Engineer: What surface does this nanobody cover on its target, an archaeal zinc-binding protein?

The target sequence is MVRNVNENSQKENEKEILLVSCSGASNTGTLSDCVVRELVNENPKKYKLLCLPALALGRKNAMESLKNASHIIVLDGCAMKCATQILQEKGRSPDVSIELAKDCGIKKNMIPTCEKEDVKKIKELVKRATENW

The starting nanobody is QVQLQESGGGLVQAGGSLRLSCVASGRLSSDTVMVWFRQAPGKERKFVAAIDESQTLYAESVKGRFTISRDNAKNTVHLQMNSLKPEDTAVYYCHSYHTPTKASYWGKGTQVTVSS

The predicted pose of the binder on its target:
């Protein structure tokens, strides 16, 4: 019975953080998408991406991900907070929510690009918020 | 090494306000993220709010009620806490993180107690 003690500790310490982005058409919607995808790519054991359209349609896998997530972070591009509203309609509130235009002082426009320095700074804020997770 | 000292905690009735301060012993650079965490008895330490040079992030439970701000001239970060609830009762910790070096420091905390 050499149970790998690290396996049990890894299961208890591997608390998945579900990232939800509006991924809208604006620069800030694009930024929400850029940030969450970079976080997942950098640490796929810690961060998982939720497919927001699948959640909106009530798809089984998206609903299960929502139910099982230890923590949820939502990035919305603007005051419409579409991602937050969809999440709440499906019965879950985020642990952290970001409204990029307001909270990060980014002037909204309809150019679907994300600036690398904005991505870097917002990723760092999310990493600081999840330090204990 | 940066030392962080929190102040402004205390006892307040629900619906009241408190303003926490965190003074750093060294200069807070533009690359430093300042964070407030809180820990209720028997619970894990939880994120409250963060601020870098100008951008802010809040835990959902405090959004709209708490405001984090930063005074670089005084090397101080504040947490204005309005519409306090008993659920906000915790020890509040100031934390600094310098992104380029990954240096991280914690204050000793200040108690906030909100009575119903």
């Amino acid at each position: 019975m050499v149970r790998n003690v690290n396996e049990n500790s890894q299961k208890e310490n591997e608390k998945e953080i579900l990232l939800v982005s509006c991924s809208g058409a604006s620069n800030t919607g694009t930024l929400s998408d850029c940030v969450v995808r970079e976080l997942v790519n950098e640490n796929p054991k810690k961060y998982k991406l939720l497919c927001l359209p699948a959640l909106a349609l009530g798809r089984k896998n998206a609903m299960e991900s929502l139910k099982n997530a230890s923590h949820i972070i939502v990035l919305d591009g603007c005051a419409m907070k579409c991602a937050t509203q969809i999440l709440q309609e499906k019965g879950r509130s985020p642990d952290v929510s970001i409204e990029l235009a307001k909270d990060c002082g980014i002037k909204k426009n309809m150019i679907p690009t994300c600036e690398k320095e904005d991505v870097k700074k917002i990723k760092e804020l999310v990493k600081r918020a999840t330090e204990n997770w | 090494q940066v030392q962080l000292q929190e102040s402004g905690g205390g006892l307040v009735q629900a619906g009241g306000s408190l303003r926490l301060s965190c003074v750093a012993s060294g200069r807070l650079s533009s690359d430093t993220v300042m964070v407030w965490f809180r820990q209720a008895p028997g619970k894990e330490r939880k994120f409250v709010a963060a601020i870098d040079e100008s951008q802010t992030l809040y835990a959902e439970s405090v959004k709209g009620r708490f405001t984090i701000s930063r005074d670089n001239a005084k090397n101080t970060v504040h947490l204005q806490m309005n519409s306090l609830k008993p659920e906000d009762t915790a020890v509040y910790y100031c934390h600094s993180y310098h992104t380029p070096t990954k240096a991280s420091y914690w204050g000793k905390g200040t108690q906030v107690t909100v009575s119903s």

Analyst: It covers a strand around Val96 to Ile98, the nearby Asp103 and Cys104, and a helix face from Lys121 to Ala129. Numbering is sequential along each chain, with no antibody scheme. Every structure and effect here comes from a computed prediction of the interface, not a measurement.

Engineer: What happens with V35A+D52G+Y58P?

Analyst: The binder's Asp52 rests on target Leu125, while its Val35 grazes Arg128 and its Tyr58 grazes the strand. The candidate is predicted to bind more weakly. Gly52 only brushes Leu125, and Ala35 and Pro58 make no steady contact. Reduced packing, here and elsewhere, may outweigh the contacts gained nearby.

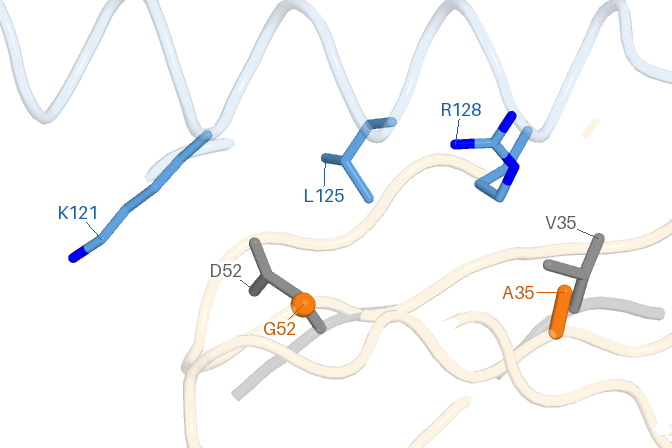
D52G and V35A near target Lys121, Leu125 and Arg128, with old side chains gray, new ones orange and target residues blue. Here and below, any dashes link polar atoms that lie close in one sampled model; the text goes by what most predictions agree on, which may be fewer bonds.

Engineer: And T56I+L57N?

Analyst: In CDR2, Thr56 shares a backbone hydrogen bond with target Asp103, and Leu57 sits against target Val96, Ile98 and Leu125. The predicted loss is large. No reliable pose emerges, so I can only infer that polar asparagine suits this hydrophobic patch poorly.

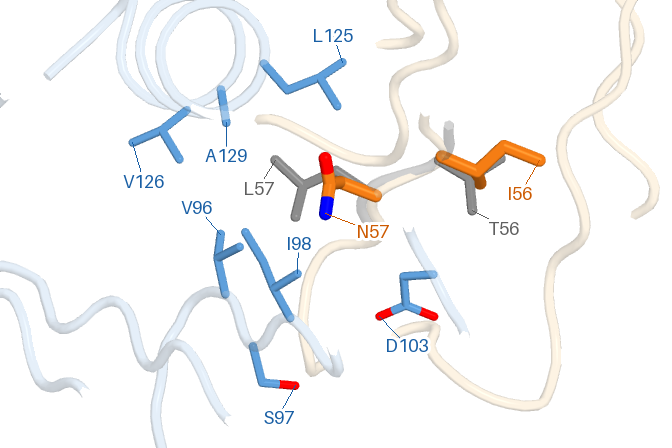
L57N and T56I laid onto the earlier pose, near target Val96, Ile98, Asp103 and Leu125.

Engineer: What about Q55D+K102R?

Analyst: The binder's Gln55 touches target Cys104, while its Lys102 has no steady partner. Predicted affinity decreases sharply. Asp55 keeps that contact and adds a salt bridge to target Lys121, and Arg102 stays unengaged. The contacts do not explain the loss, though partly burying a charge could be costly.

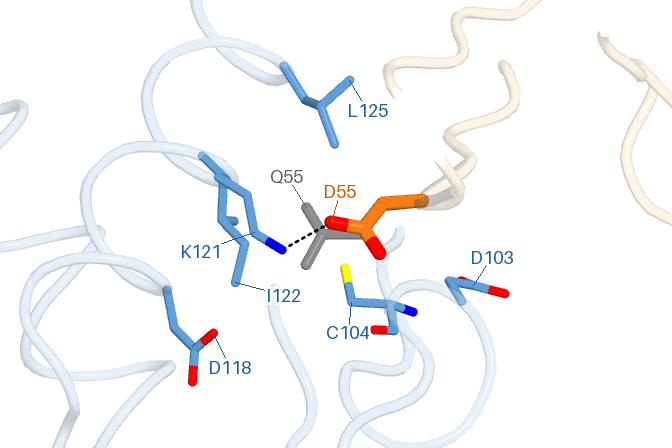
Q55D near target Cys104, Asp118, Lys121 and Ile122.

Engineer: How does V33S+Y97F fare?

Analyst: The binder's Val33 and Tyr97 both lean on target Arg128, and Tyr97 also meets Glu124. This candidate scores below the start. Both new residues keep Arg128, but Phe97 loses Glu124, so the tyrosine hydroxyl may matter, although neither replacement is isolated.

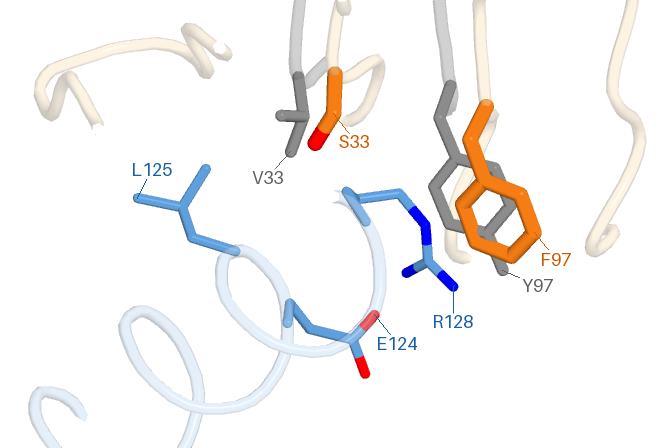
Y97F and V33S beside target Glu124, Leu125 and Arg128.

Engineer: And V35I+T56L?

Analyst: The binder's Val35 skims target Arg128, and its Thr56 bonds to the Asp103 backbone. The pair is predicted to diminish binding. Ile35 reaches Arg128 more fully and Leu56 keeps the bond, but binder Asp52 leaves target Leu125. The extra bulk may disturb neighboring packing.

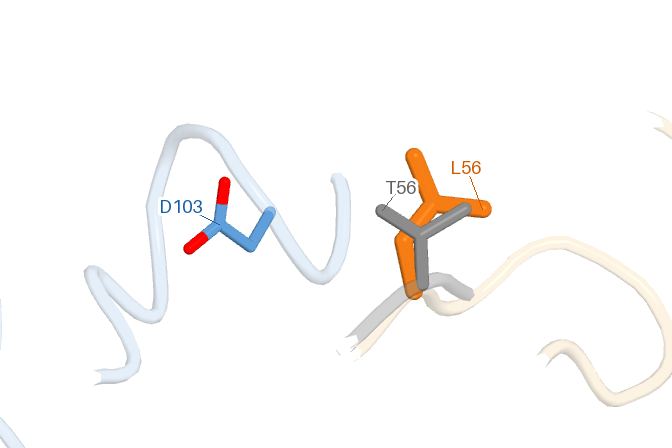
T56L beside target Asp103.

Engineer: What does Y58P+Y97W do?

Analyst: The binder's Tyr58 lightly touches the target strand, and its Tyr97 lies against Glu124 and Arg128. The result is a large predicted loss. Trp97 adds a hydrogen bond to Glu124, but Pro58 has no lasting contact, and binder Phe47 and Glu60 lose contacts along the strand. Similar losses accompany the earlier Pro58, suggesting that proline distorts this edge.

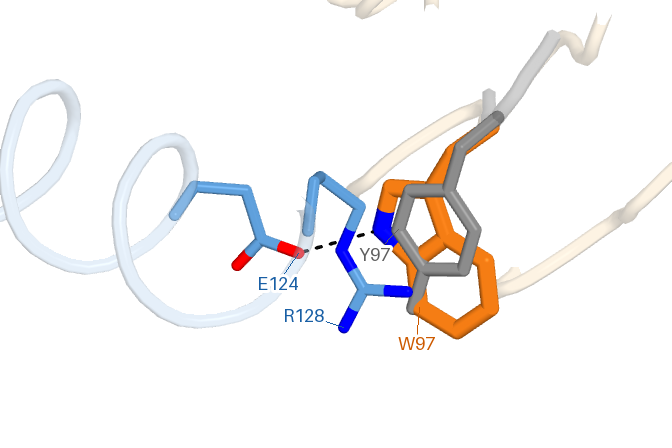
Y97W with target Glu124 and Arg128.

Engineer: What about E53D+L57V?

Analyst: The binder's Glu53 has no steady partner, and its Leu57 covers the hydrophobic patch. Predicted affinity increases, making this the best design so far, and both replacements carry forward. Asp53 forms a salt bridge with target Lys121, and binder Gln55 gains a hydrogen bond to the Cys104 backbone. Val57 gives up target Val96, so the new polar contacts are the likelier benefit.

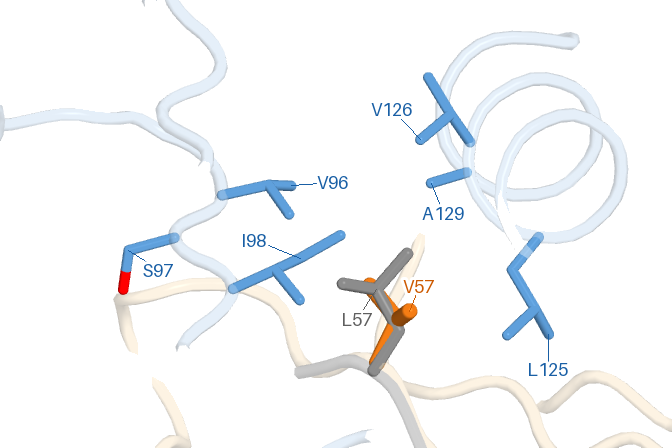
L57V among target Val96, Ile98, Leu125 and Val126.

Engineer: From there, what does D52R+V57L do?

Analyst: The binder's Asp52 touches target Leu125, and its Val57 touches Ile98 and Leu125. This candidate is predicted to bind much more weakly. Leu57 regains Val96, but Arg52 settles against target Lys121, and both recently gained polar contacts vanish. Arginine may compete with Asp53 for room here.

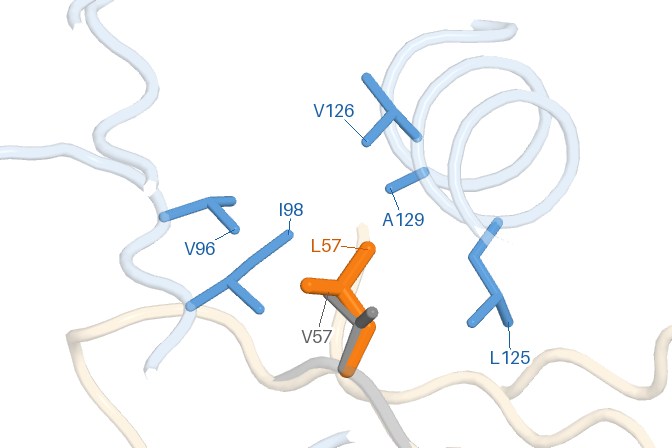
V57L facing target Val96, Ile98 and Leu125.

Engineer: And D52R+Y58W?

Analyst: Again binder Asp52 starts on target Leu125, with binder Tyr58 brushing the strand. It scores far below the best design so far. Both new side chains make only glancing contacts, and the bridge from Asp53 to target Lys121 disappears again, a plausible shared cause.

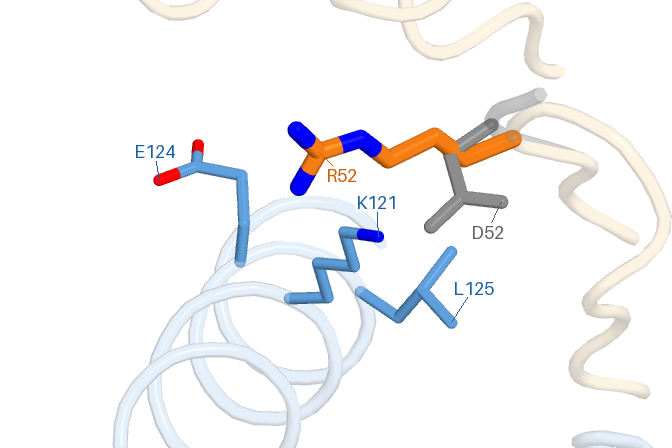
D52R near target Lys121, Glu124 and Leu125.

Engineer: How about D52T+T56K?

Analyst: The old residues contact target Leu125 and the Asp103 backbone, respectively. Predicted affinity decreases. Thr52 and Lys56 preserve those contacts, but binder Gln55 loses its hydrogen bond to target Cys104, perhaps through a small shift of the loop.

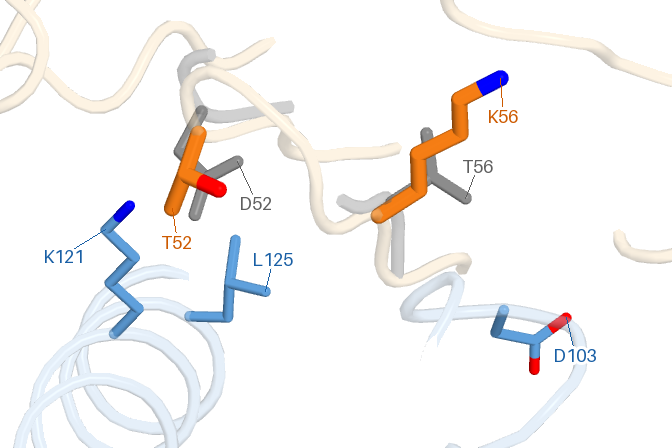
T56K and D52T with target Asp103, Lys121 and Leu125.

Engineer: What happens with D52R+Q55F?

Analyst: The binder's Asp52 meets target Leu125, while its Gln55 bonds to Cys104 and touches Lys121. The pair is predicted to boost binding, and both carry forward. Phe55 nestles among target Cys104, Ile106, Asp118, Lys121 and Ile122. Arg52 lies against Lys121 and Leu125, and this time the Asp53 salt bridge survives. The ring probably fills a partly hydrophobic pocket and may hold the loop in a shape that accommodates arginine.

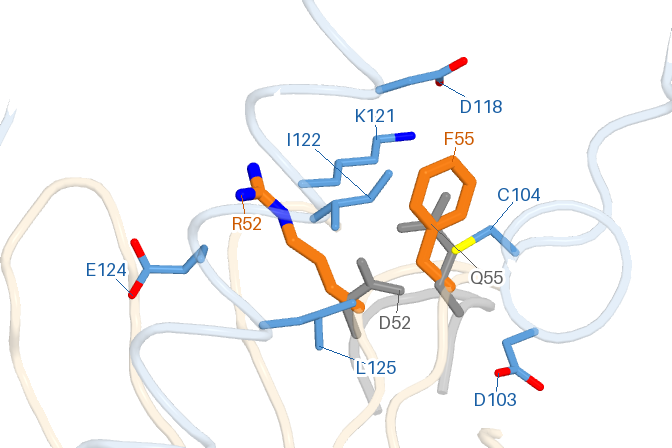
Q55F and D52R near target Cys104, Asp118, Lys121, Ile122 and Leu125.

Engineer: And S29D+V57L+Y58W?

Analyst: The binder's Ser29 has no steady contact, its Val57 touches target Ile98 and Leu125, and its Tyr58 skims the strand. This candidate is predicted to bind more tightly and becomes the best design so far. Leu57 adds target Val96 and Val126, Trp58 makes a backbone hydrogen bond with target Ser97, and binder Glu44 forms a salt bridge with target Lys15. Asp29 stays unengaged. V57L and Y58W each appear in a large predicted loss before Phe55 arrives, so their value seems to depend on the surrounding loop.

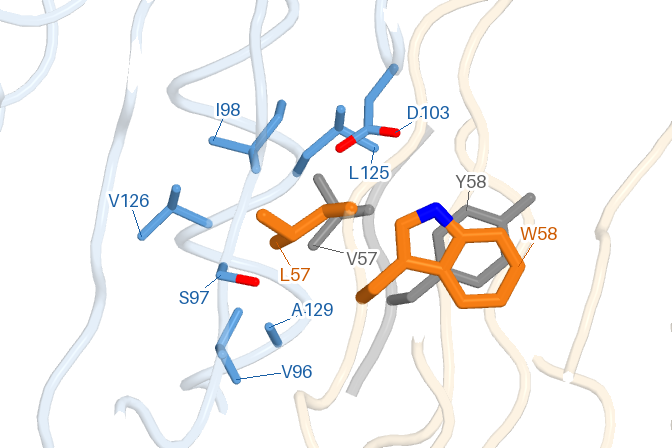
V57L and Y58W with target Val96, Ser97, Ile98, Leu125 and Val126.

Engineer: What does R52G+W58Y do?

Analyst: The binder's Arg52 leans on target Lys121, and its Trp58 bonds to Ser97. There is a predicted loss. Gly52 only grazes target Leu125, and Tyr58 lacks the backbone bond. Either missing contact could be responsible.

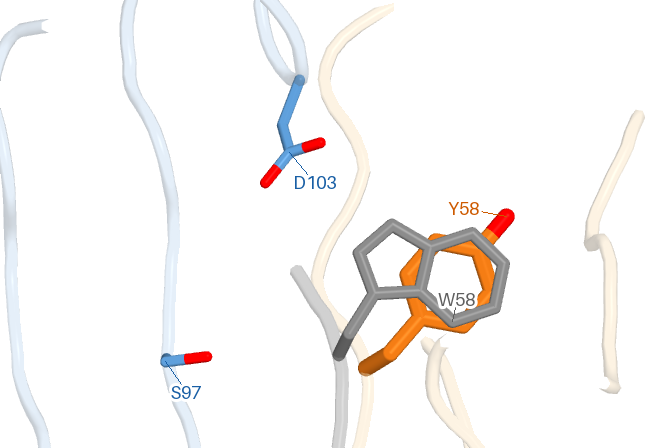
W58Y beside target Ser97 and Asp103.

Engineer: How does A50I+W58H fare?

Analyst: The binder's Ala50 just reaches target Leu125, and its Trp58 pairs with the strand. This scores below the best design so far. Ile50 presses against target Leu125, Arg128 and Ala129, but His58 has no steady contact. The bridge to target Lys15 also goes, as does binder Leu57's contact with Val126. The added packing apparently cannot compensate.

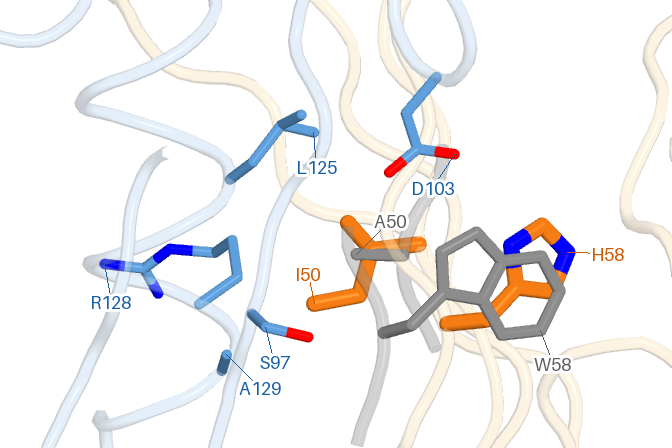
A50I and W58H near target Ser97, Leu125, Arg128 and Ala129.

Engineer: What about D53E+L57F+Y97R?

Analyst: The binder's Asp53 bridges to target Lys121, its Leu57 fills the hydrophobic patch, and its Tyr97 rests on Glu124 and Arg128. Predicted affinity decreases greatly. Glu53 keeps the bridge and Phe57 adds target Ala129, but binder Trp58 loses its backbone bond. Arg97 pairs with target Glu131 yet sits close to the positive Arg128. Crowding and charge repulsion are both plausible.

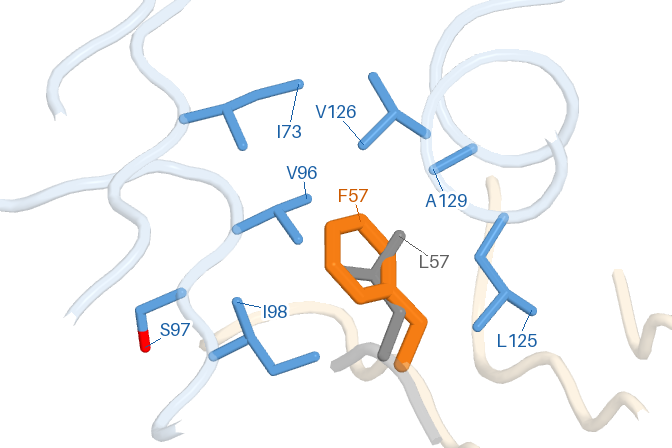
L57F among target Val96, Ile98, Leu125, Val126 and Ala129.

Engineer: Which design is best overall?

Analyst: The one carrying S29D+D52R+E53D+Q55F+Y58W, with position 57 back at leucine. It is predicted to bind far more tightly than the start, in a confidently modelled pose.

Its sequence is QVQLQESGGGLVQAGGSLRLSCVASGRLDSDTVMVWFRQAPGKERKFVAAIRDSFTLWAESVKGRFTISRDNAKNTVHLQMNSLKPEDTAVYYCHSYHTPTKASYWGKGTQVTVSS

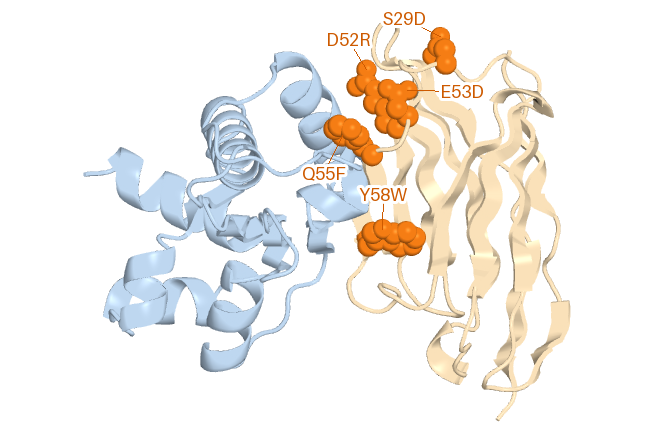
The whole final complex, with the target pale blue, the binder pale orange and side chains that differ from the start as orange spheres.

Engineer: What does this target want from a binder?

Analyst: The predictions favor an interface centered on CDR2. That means an aromatic Phe55 in the pocket by target Cys104 and Ile122, a short acidic Asp53 paired with target Lys121, and an aliphatic leucine or valine at 57 against target Ile98 and Leu125. The binder's Thr56 and Trp58 supply backbone bonds to target Asp103 and Ser97. Around them, binder Val33 and Tyr97 cover Glu124 and Arg128 on the helix, while framework Phe47, Glu60 and Lys63 hold the strand.

The predictions disfavor candidates with aspartate at binder position 55, bulkier residues at 56, asparagine or phenylalanine at 57, proline at 58, or a replacement of Tyr97. Arg52 is favored only alongside Phe55, with the Asp53 bridge intact. Because every candidate combines replacements, these preferences are inferences about combinations, and extra contacts alone do not guarantee a predicted gain.